The target was a DUF2867 domain-containing protein from Alphaproteobacteria.

Target sequence: MSKVQVLQRPPRKAQILGPVETLSYFDVRALPISRDLTAMQAWNIVMSRPLPGLALAFKIRDAVSSLFGVKKIGGFARSSGKEPVVGEKLDFFLIEGVSQDALILTERDRHLDVMTSITTTDGFLAITSSVVTHNLFGKLYMIPVGIAHKVIVTLMLARVSIALNTPSETLPSR

Starting antibody Fv, numbered sequentially along each chain: VH: EVQLQQSGPELVKPGASVKISCKASGYTSTRSYMNWMKQSPEKSLEWIGEIYPSDGEITDNQKFKAKATLTVDKSSSTAYMQLKSLTSEDSAVYYCARNQMRYWGQGTSVTVSS VL: DIVLTQSPASLAVSLGQRATISCRASESLTGSQPKSLQWYQQKPGQPPKVLIYAATELESGVPARFSGSGSGTDFSLNIHPVEEDDIAMYFCQQLDNLPFTFGGGTKLEIK

Predicted complex (target, then binder):
């Protein structure tokens, strides 16, 4: 039985926005995996099983953001067959790095910078998240968002564990 | 199931070099580190270092940096460790291991005799 | 380097009884979640075999009579009930900080 684990350090191959002590938010959650997955394959599995209420969470986030002039996210588009290229967008994220074992995604605005690293090294799928805030609004914004983020990532990884244990599903080839 | 097959025992003279191989079979993945360990005759275990097969990135235990050289041949799923300038203190069993040391090779005995 | 101190160095236990092996780290292994400590069994002429990963998680195929506990600097491996097949060397290893390090080992014998 696979359990989501909380780690204290980024996995080797993950990137973060700076030294941990300088971050406004830092979180690493990992899931043991029995199959050999690329980082992009892992991302596609995570995104192919949307969480209940995720659409509502984006609607709430977008509504709050429009009150403060922040970019809307909208939602996630399903990706298939397209090879990731550094400098292009994956949904609302900018791809800053891609390899077979790491996918580095960012979103930056005037309130905060976000970096998400998806890694599949050493038999673990890990999601490493770091945030640097630029102003008081960013700092206050991250208080509830940080709590929600931990819950969302844990649930997303738990659903990946279920998907990997469902023998009728084919994993994406990449 | 990953299976790691190491090369056979080595009996060598002081000052020589030896190259130990570790071939992964069954489930082969370039997304885990290959680790190397030394076990002395008194049973103490020491981590020598690791190499990442897909990009060749190496992290060494500083104690072994001058002694051991790690390489990998991705096409054959085989990792190598070369030990140089051998002395009697290098007589040990050497292991490769993957997936945070959850899968181990059978070990390679190296005996350095004068 | 993090030094792991195992105790005792040698342990003789009667069949069916409990064996407890201690591993103490010179520095706290990171986090309140002890993910970075592993326990191994090694029989003569064989490589080490992982028993416990993440300090407390039983490796697949390992009998439930093995269990791990602890966090921070103090960790334990428990074997209950001890069986004849458990005669071996036991090692702890930390994967928390480079270089990765091992305990000195504990020899388990049956009285």
């Amino acid at each position: 039985m696979s359990k989501v684990q909380v780690l204290q350090r980024p996995p080797r191959k993950a990137q973060i926005l700076g030294p941990v002590e300088t971050l406004s938010y830092f979180d690493v959650r990992a899931l043991p995996i029995s199959r050999d997955l690329t980082a992009m394959q892992a991302w596609n599995i995570v995104m192919s099983r949307p969480l209940p209420g995720l659409a509502l969470a984006f609607k709430i986030r977008d509504a709050v953001s429009s009150l403060f002039g922040v970019k809307k996210i909208g939602g996630f588009a399903r990706s298939s067959g397209k090879e990731p290229v550094v400098g292009e967008k994956l949904d609302f994220f900018l791809i800053e790095g891609v390899s077979q074992d790491a996918l580095i995604l960012t979103e930056r605005d005037r309130h905060l910078d976000v970096m998400t690293s998806i890694t599949t090294t050493d038999g673990f799928l890990a999601i490493t998240s770091s945030v640097v805030t630029h102003n008081l609004f960013g700092k206050l914004y991250m208080i509830p968002v940080g709590i929600a983020h931990k819950v969302i990532v844990t649930l997303m990884l738990a659903r990946v564990s279920i998907a990997l244990n469902t023998p009728s599903e084919t994993l994406p080839s990449r | 199931e990953v299976q790691l097959q190491q090369s056979g025992p080595e009996l060598v003279k002081p000052g020589a070099s030896v190259k130990i191989s570790c071939k992964a079979s069954g489930y082969t993945s370039t997304r885990s580190y290959m680790n190397w360990m030394k076990q002395s005759p008194e049973k103490s275990l020491e981590w020598i270092g690791e190499i990442y097969p897909s990009d060749g990135e190496i992290t060494d235990n500083q104690k072994f940096k001058a002694k051991a050289t790690l390489t990998v041949d991705k096409s054959s799923s085989t990792a190598y460790m070369q030990l140089k300038s051998l002395t009697s203190e290098d007589s040990a069993v050497y292991y490769c291991a993957r997936n945070q040391m959850r899968y181990w090779g059978q070990g390679t005995s190296v005996t350095v005799s004068s | 380097d993090i030094v792991l101190t195992q105790s005792p160095a040698s342990l003789a236990v009667s069949l069916g009884q409990r064996a407890t092996i201690s591993c103490r780290a010179s520095e706290s292994l990171t986090g309140s979640q002890p993910k970075s400590l592993q326990w191994y069994q090694q029989k003569p002429g064989q490589p080490p075999k992982v028993l416990i990963y993440a300090a407390t998680e039983l490796e697949s195929g390992v009998p439930a009579r093995f269990s791990g506990s602890g966090s921070g600097t103090d960790f334990s491996l428990n074997i209950h009930p001890v069986e004849e097949d458990d005669i071996a060397m036991y090692f702890c290893q930390q994967l928390d900080n480079l270089p990765f390090t091992f305990g000195g080992g504990t020899k388990l014998e049956i009285k």

All structures and effects on binding described here were computed rather than measured.

## Design 1: heavy 55 and 99

The first design had glycine in place of heavy Asp55, which formed a salt bridge with target Lys13, and serine in place of heavy Asn99, which grazed target Asp122. These mutations left a much weaker predicted binder than the starting design, which remained the running best. No reliable pose emerged, plausibly because Lys13 had lost an acidic partner.

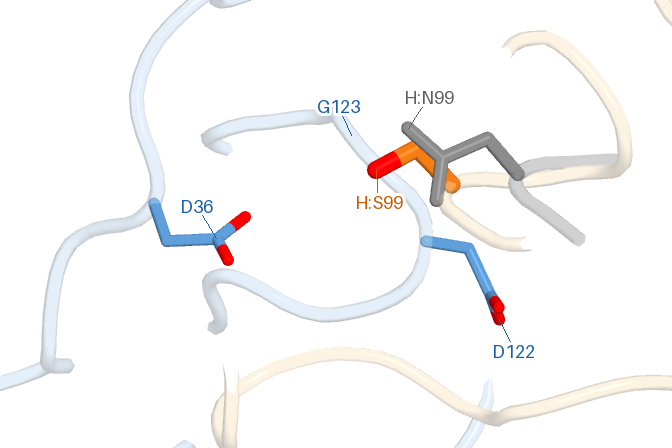
Serine in place of heavy Asn99 near target Asp36, Asp122 and Gly123, with the old side chain gray, the new one orange and target residues blue. The close-ups each come from a single predicted structure, whose polar contacts are dashed; the text follows the consensus of the predictions, so the two can differ.

## Design 2: heavy 31 and light 30

Histidine was put in place of heavy Arg31, and tyrosine in place of light Thr30, which lay against target Gln8. The arginine had formed a salt bridge with target Asp36, hydrogen-bonded to the backbones of Leu37 and Asp122, and contacted Thr38 and Asp101. Severe impairment of binding was predicted. The complex could not be modelled confidently; histidine, shorter and mostly neutral, probably could not sustain this network.

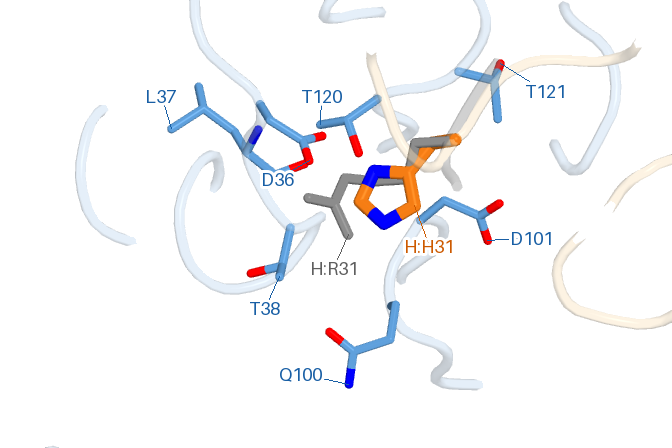
Histidine in place of heavy Arg31, with target Asp36, Leu37, Thr38 and Asp101.

## Design 3: heavy 33 and 54

This design carried phenylalanine in place of heavy Tyr33 and aspartate in place of heavy Ser54. The tyrosine rested on target Arg12 and hydrogen-bonded through its backbone to target Asp122; the serine had no stable contact. The prediction fell far behind the running best. Without a dependable pose, the lost hydroxyl and added charge remained equally possible causes.

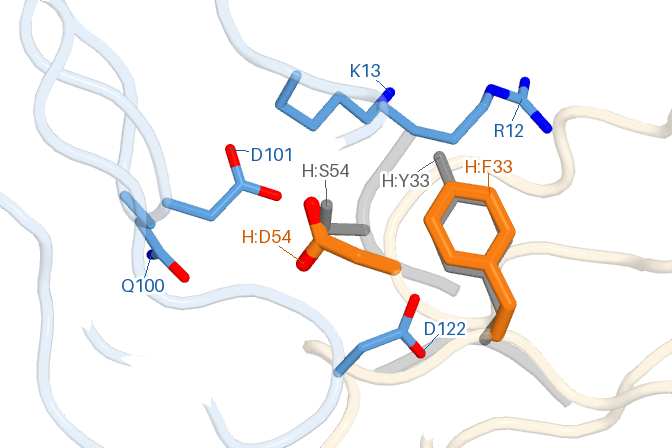
Phenylalanine in place of heavy Tyr33 and aspartate in place of heavy Ser54, near target Arg12, Lys13 and Asp122.

## Design 4: heavy 33 and light 96

Serine in place of heavy Tyr33, the neighbour of target Arg12, accompanied isoleucine in place of light Asp96, which brushed target Arg9. The result was a far weaker predicted binder. Its placement was uncertain. Taken with design 3, this suggested that Arg12 might need the whole tyrosine, ring and hydroxyl together.

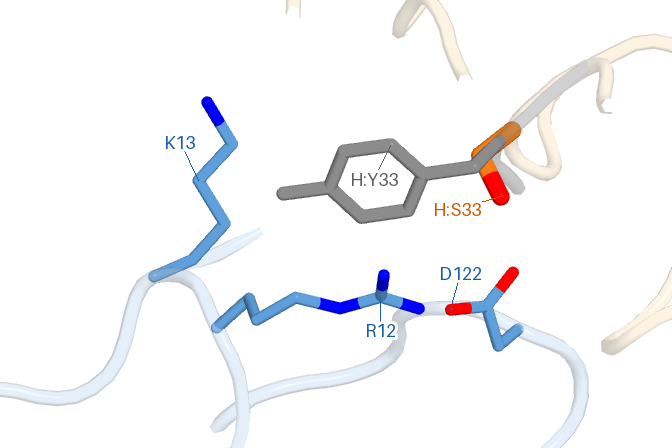
Serine in place of heavy Tyr33, laid onto the earlier pose beside target Arg12, Lys13 and Asp122.

## Design 5: heavy 50 and light 31

Proline in place of heavy Glu50, the salt-bridge partner of target Arg12, was combined with glutamate in place of light Gly31, which just reached target Gln8. Modelled binding suffered heavily. No convincing complex formed, perhaps because proline both removed the charge and constrained the backbone.

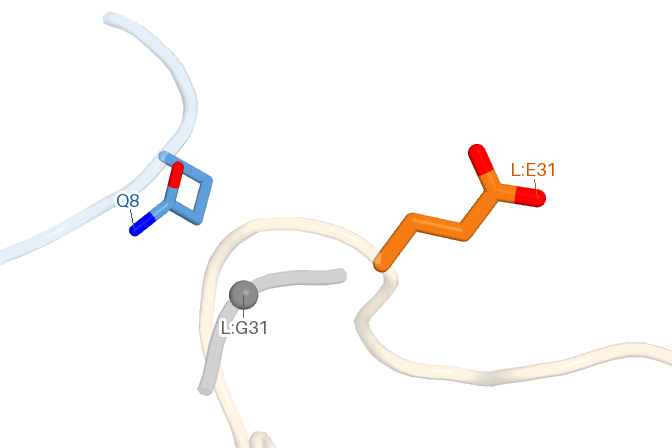
Glutamate in place of light Gly31, laid onto the earlier pose near target Gln8.

## Design 6: heavy 31 and 52

Glycine was introduced in place of heavy Arg31, the partner of target Asp36, and phenylalanine in place of heavy Tyr52, which contacted target Lys13 and hydrogen-bonded to Asp101. This design was predicted to trail the running best by a wide margin. Its pose was unresolved, and either the missing arginine or the missing hydroxyl could have been responsible.

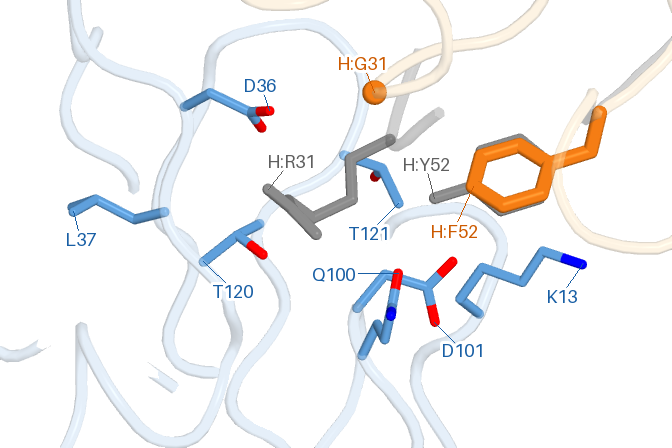
Glycine in place of heavy Arg31 and phenylalanine in place of heavy Tyr52, laid onto the earlier pose near target Lys13, Asp36 and Asp101.

## Design 7: heavy 100 and light 98

Leucine in place of heavy Gln100, which lay against target Asp122, was paired with phenylalanine in place of light Leu98, which had no lasting contact. The pair left a stronger predicted binder and was carried forward in the new running best. Leucine contacted both Asp122 and target Phe124, while the phenylalanine grazed target Arg12. Nonpolar contact with Phe124 may have helped, though neither mutation was tested alone.

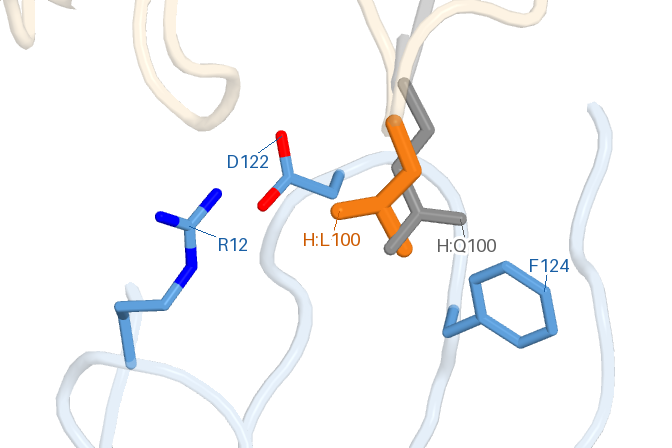
Leucine in place of heavy Gln100, with target Arg12, Asp122 and Phe124.

## Design 8: heavy 100 and light 33

The binder received asparagine in place of heavy Leu100, which touched target Asp122 and Phe124, and arginine in place of light Gln33, which skimmed target Gln8. A large impairment followed in the prediction. No pose was trustworthy. Asparagine may have been too short and polar to replace leucine, or the arginine may have been repelled by target Arg9.

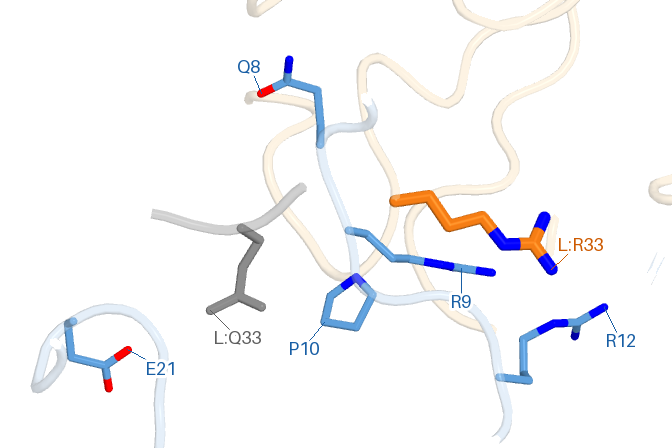
Arginine in place of light Gln33, laid onto the earlier pose near target Gln8, Arg9 and Arg12.

## Design 9: heavy 52 and light 95

Leucine stood in place of heavy Tyr52, which contacted target Lys13 and Asp101, and tryptophan in place of light Leu95, at the fringe of target Arg9. The design came out far behind the running best in predicted binding. It found no settled pose. Like phenylalanine, leucine could not hydrogen-bond to Asp101, although the bulky tryptophan might also have interfered.

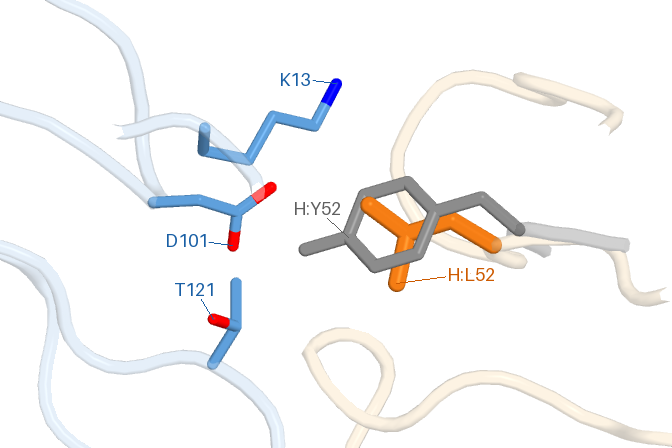
Leucine in place of heavy Tyr52, with target Lys13, Asp101 and Thr121.

## Design 10: light 34 and 96

Glycine was used in place of both light Pro34, which lightly touched target Gln8, and light Asp96, whose backbone now hydrogen-bonded to target Arg9. The binder was predicted to be much weaker. It could not be placed reliably, possibly because the glycines loosened two light-chain loops.

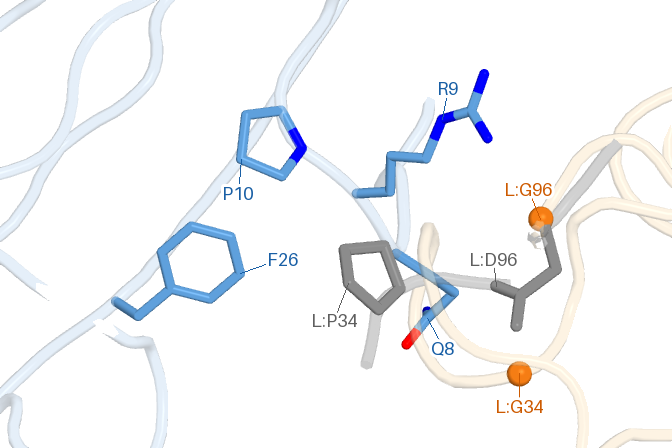
Glycine in place of light Pro34 and Asp96, laid onto the earlier pose near target Gln8, Arg9 and Pro10.

## Design 11: heavy 29 and 52

Glutamine in place of heavy Ser29, which hydrogen-bonded to target Asp36, accompanied arginine in place of heavy Tyr52, beside target Lys13 and Asp101. Computed binding deteriorated sharply. The pose was indeterminate. Arginine could in principle pair with Asp101, but probably brought an unwelcome positive charge close to Lys13.

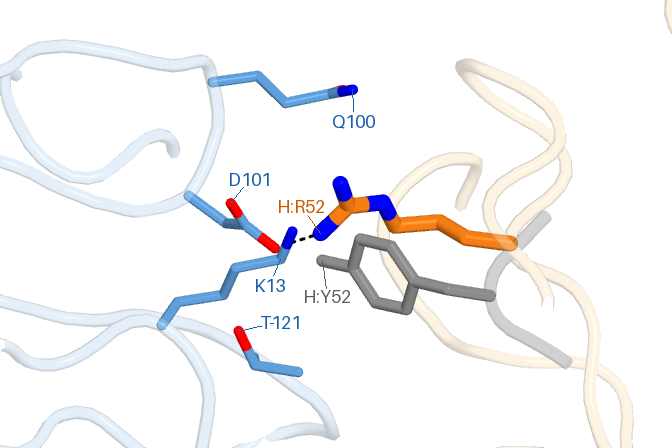
Arginine in place of heavy Tyr52, with target Lys13, Gln100, Asp101 and Thr121.

## Design 12: light 35 and 97

This design had arginine in place of light Lys35, which made no consistent contact, and aspartate in place of light Asn97, which brushed target Arg9. It came out ahead in predicted binding and became the running best, with both mutations retained. The arginine lay against target Phe124, which light Tyr53 no longer touched, while the aspartate still only brushed Arg9. Arginine's flat, charged group may have suited the aromatic ring, and the acid may have attracted Arg9 from a distance.

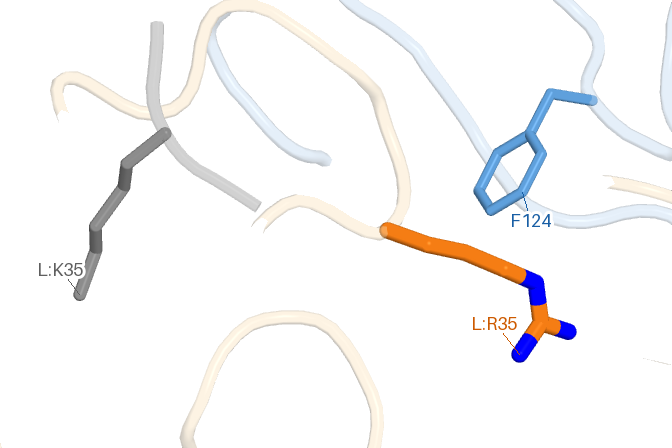
Arginine in place of light Lys35 beside target Phe124, with the old binder laid onto the new pose.

## Design 13: heavy 55 and 100

Asparagine in place of heavy Asp55, a salt-bridge partner of target Lys13, was joined by isoleucine in place of heavy Leu100, which by now contacted only target Asp122. They left a weaker predicted binder. Asparagine scarcely reached Lys13, although isoleucine touched both Asp122 and Phe124, and heavy Ser32 gained a hydrogen bond to Asp122. As in design 1, the lost charge seemed the likelier cause.

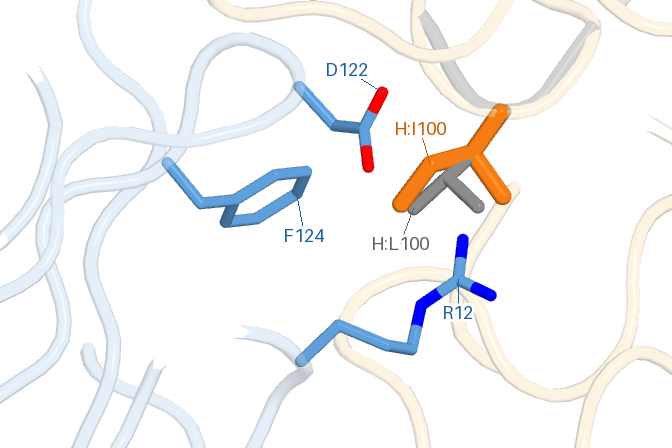
Isoleucine in place of heavy Leu100, with target Arg12, Asp122 and Phe124.

## Design 14: heavy 30 and 102

Asparagine was put in place of heavy Thr30 and alanine in place of heavy Arg102, neither of which had engaged the target steadily. Essentially no net effect on binding was predicted, and the running best stood. Asparagine only grazed target Gln100 and alanine made no stable contact, suggesting that both positions were peripheral.

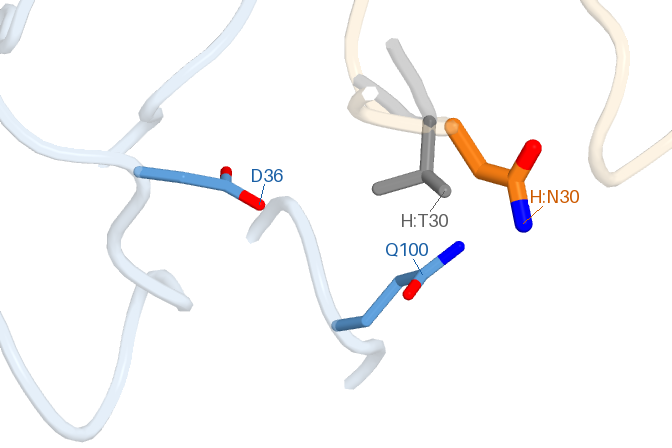
Asparagine in place of heavy Thr30, near target Asp36 and Gln100.

## Design 15: heavy 56 and 102

Aspartate in place of heavy Gly56 was combined with alanine in place of heavy Arg102, both positions without a regular target contact. The prediction was roughly level with the running best, which was kept. Heavy Ser32 gained a hydrogen bond to target Asp122, but neither new residue engaged the target; the added acid was presumably too remote to matter.

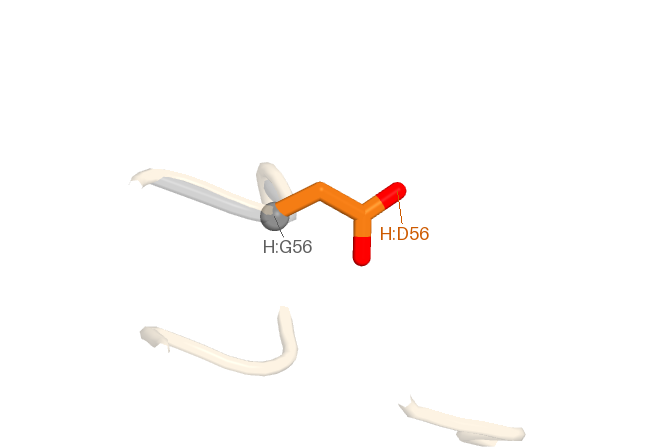
Aspartate in place of heavy Gly56, with no target residue close enough to be drawn.

## Design 16: heavy 31 and light 32

Histidine in place of heavy Arg31, whose network now included a hydrogen bond to target Gln100, was paired with arginine in place of light Ser32, which hydrogen-bonded to target Arg9. These mutations left a far weaker predicted binder. Histidine still touched target Gln100 and Asp101 and kept the backbone bond to Asp122, but lost Asp36, Leu37 and Thr38. The new arginine pressed against the like charge of Arg9, and light Asp96 lost its backbone bond to that residue. Both mutations probably contributed.

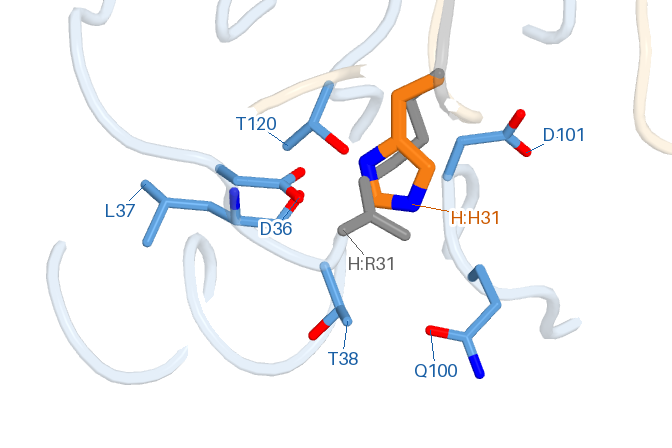
Histidine in place of heavy Arg31, with target Asp36, Leu37, Thr38, Gln100 and Asp101.

## The resulting design

Design 12 was the best overall, carrying heavy Leu100 and light Arg35, Asp97 and Phe98. It was predicted to bind far better than the starting design, with moderate confidence in its interface.

Final sequence: VH: EVQLQQSGPELVKPGASVKISCKASGYTSTRSYMNWMKQSPEKSLEWIGEIYPSDGEITDNQKFKAKATLTVDKSSSTAYMQLKSLTSEDSAVYYCARNLMRYWGQGTSVTVSS VL: DIVLTQSPASLAVSLGQRATISCRASESLTGSQPRSLQWYQQKPGQPPKVLIYAATELESGVPARFSGSGSGTDFSLNIHPVEEDDIAMYFCQQLDDFPFTFGGGTKLEIK

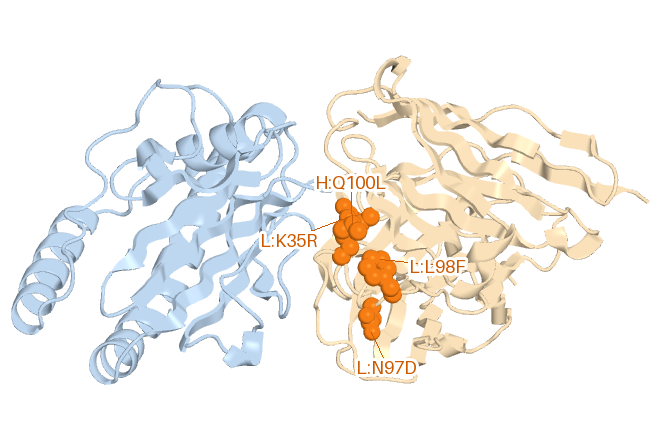
The final complex, with the target pale blue, the binder pale orange and the side chains that differ from the start as orange spheres.

## What the predictions favored

Because mutations came in pairs, preferences at individual positions remained inferences. The predictions favored a heavy chain that matched the target's charges: a long, basic Arg31 reaching target Asp36 and the Leu37 backbone, acidic Glu50 facing target Arg12, and acidic Asp55 and Glu57 facing target Lys13. Tyrosine was preferred at heavy 33, against target Arg12, and at heavy 52, where it hydrogen-bonded to target Asp101.

The gains came with leucine at heavy 100 beside target Asp122, arginine at light 35 against target Phe124, and an acid at light 97 and an aromatic ring at light 98 on the margins. In the final model, light Pro34 also contacted target Gln5, Leu7 and Phe124, light Glu57 paired with target Lys3, and light Ser32 and the backbone of light Asp96 hydrogen-bonded to target Arg9.

Heavy 30, 56 and 102 tolerated the changes tried. The predictions argued against shortening heavy Arg31, replacing either tyrosine, neutralizing heavy Glu50 or Asp55, loosening the light-chain loops with glycine, or placing positive charge near target Arg9 or Lys13.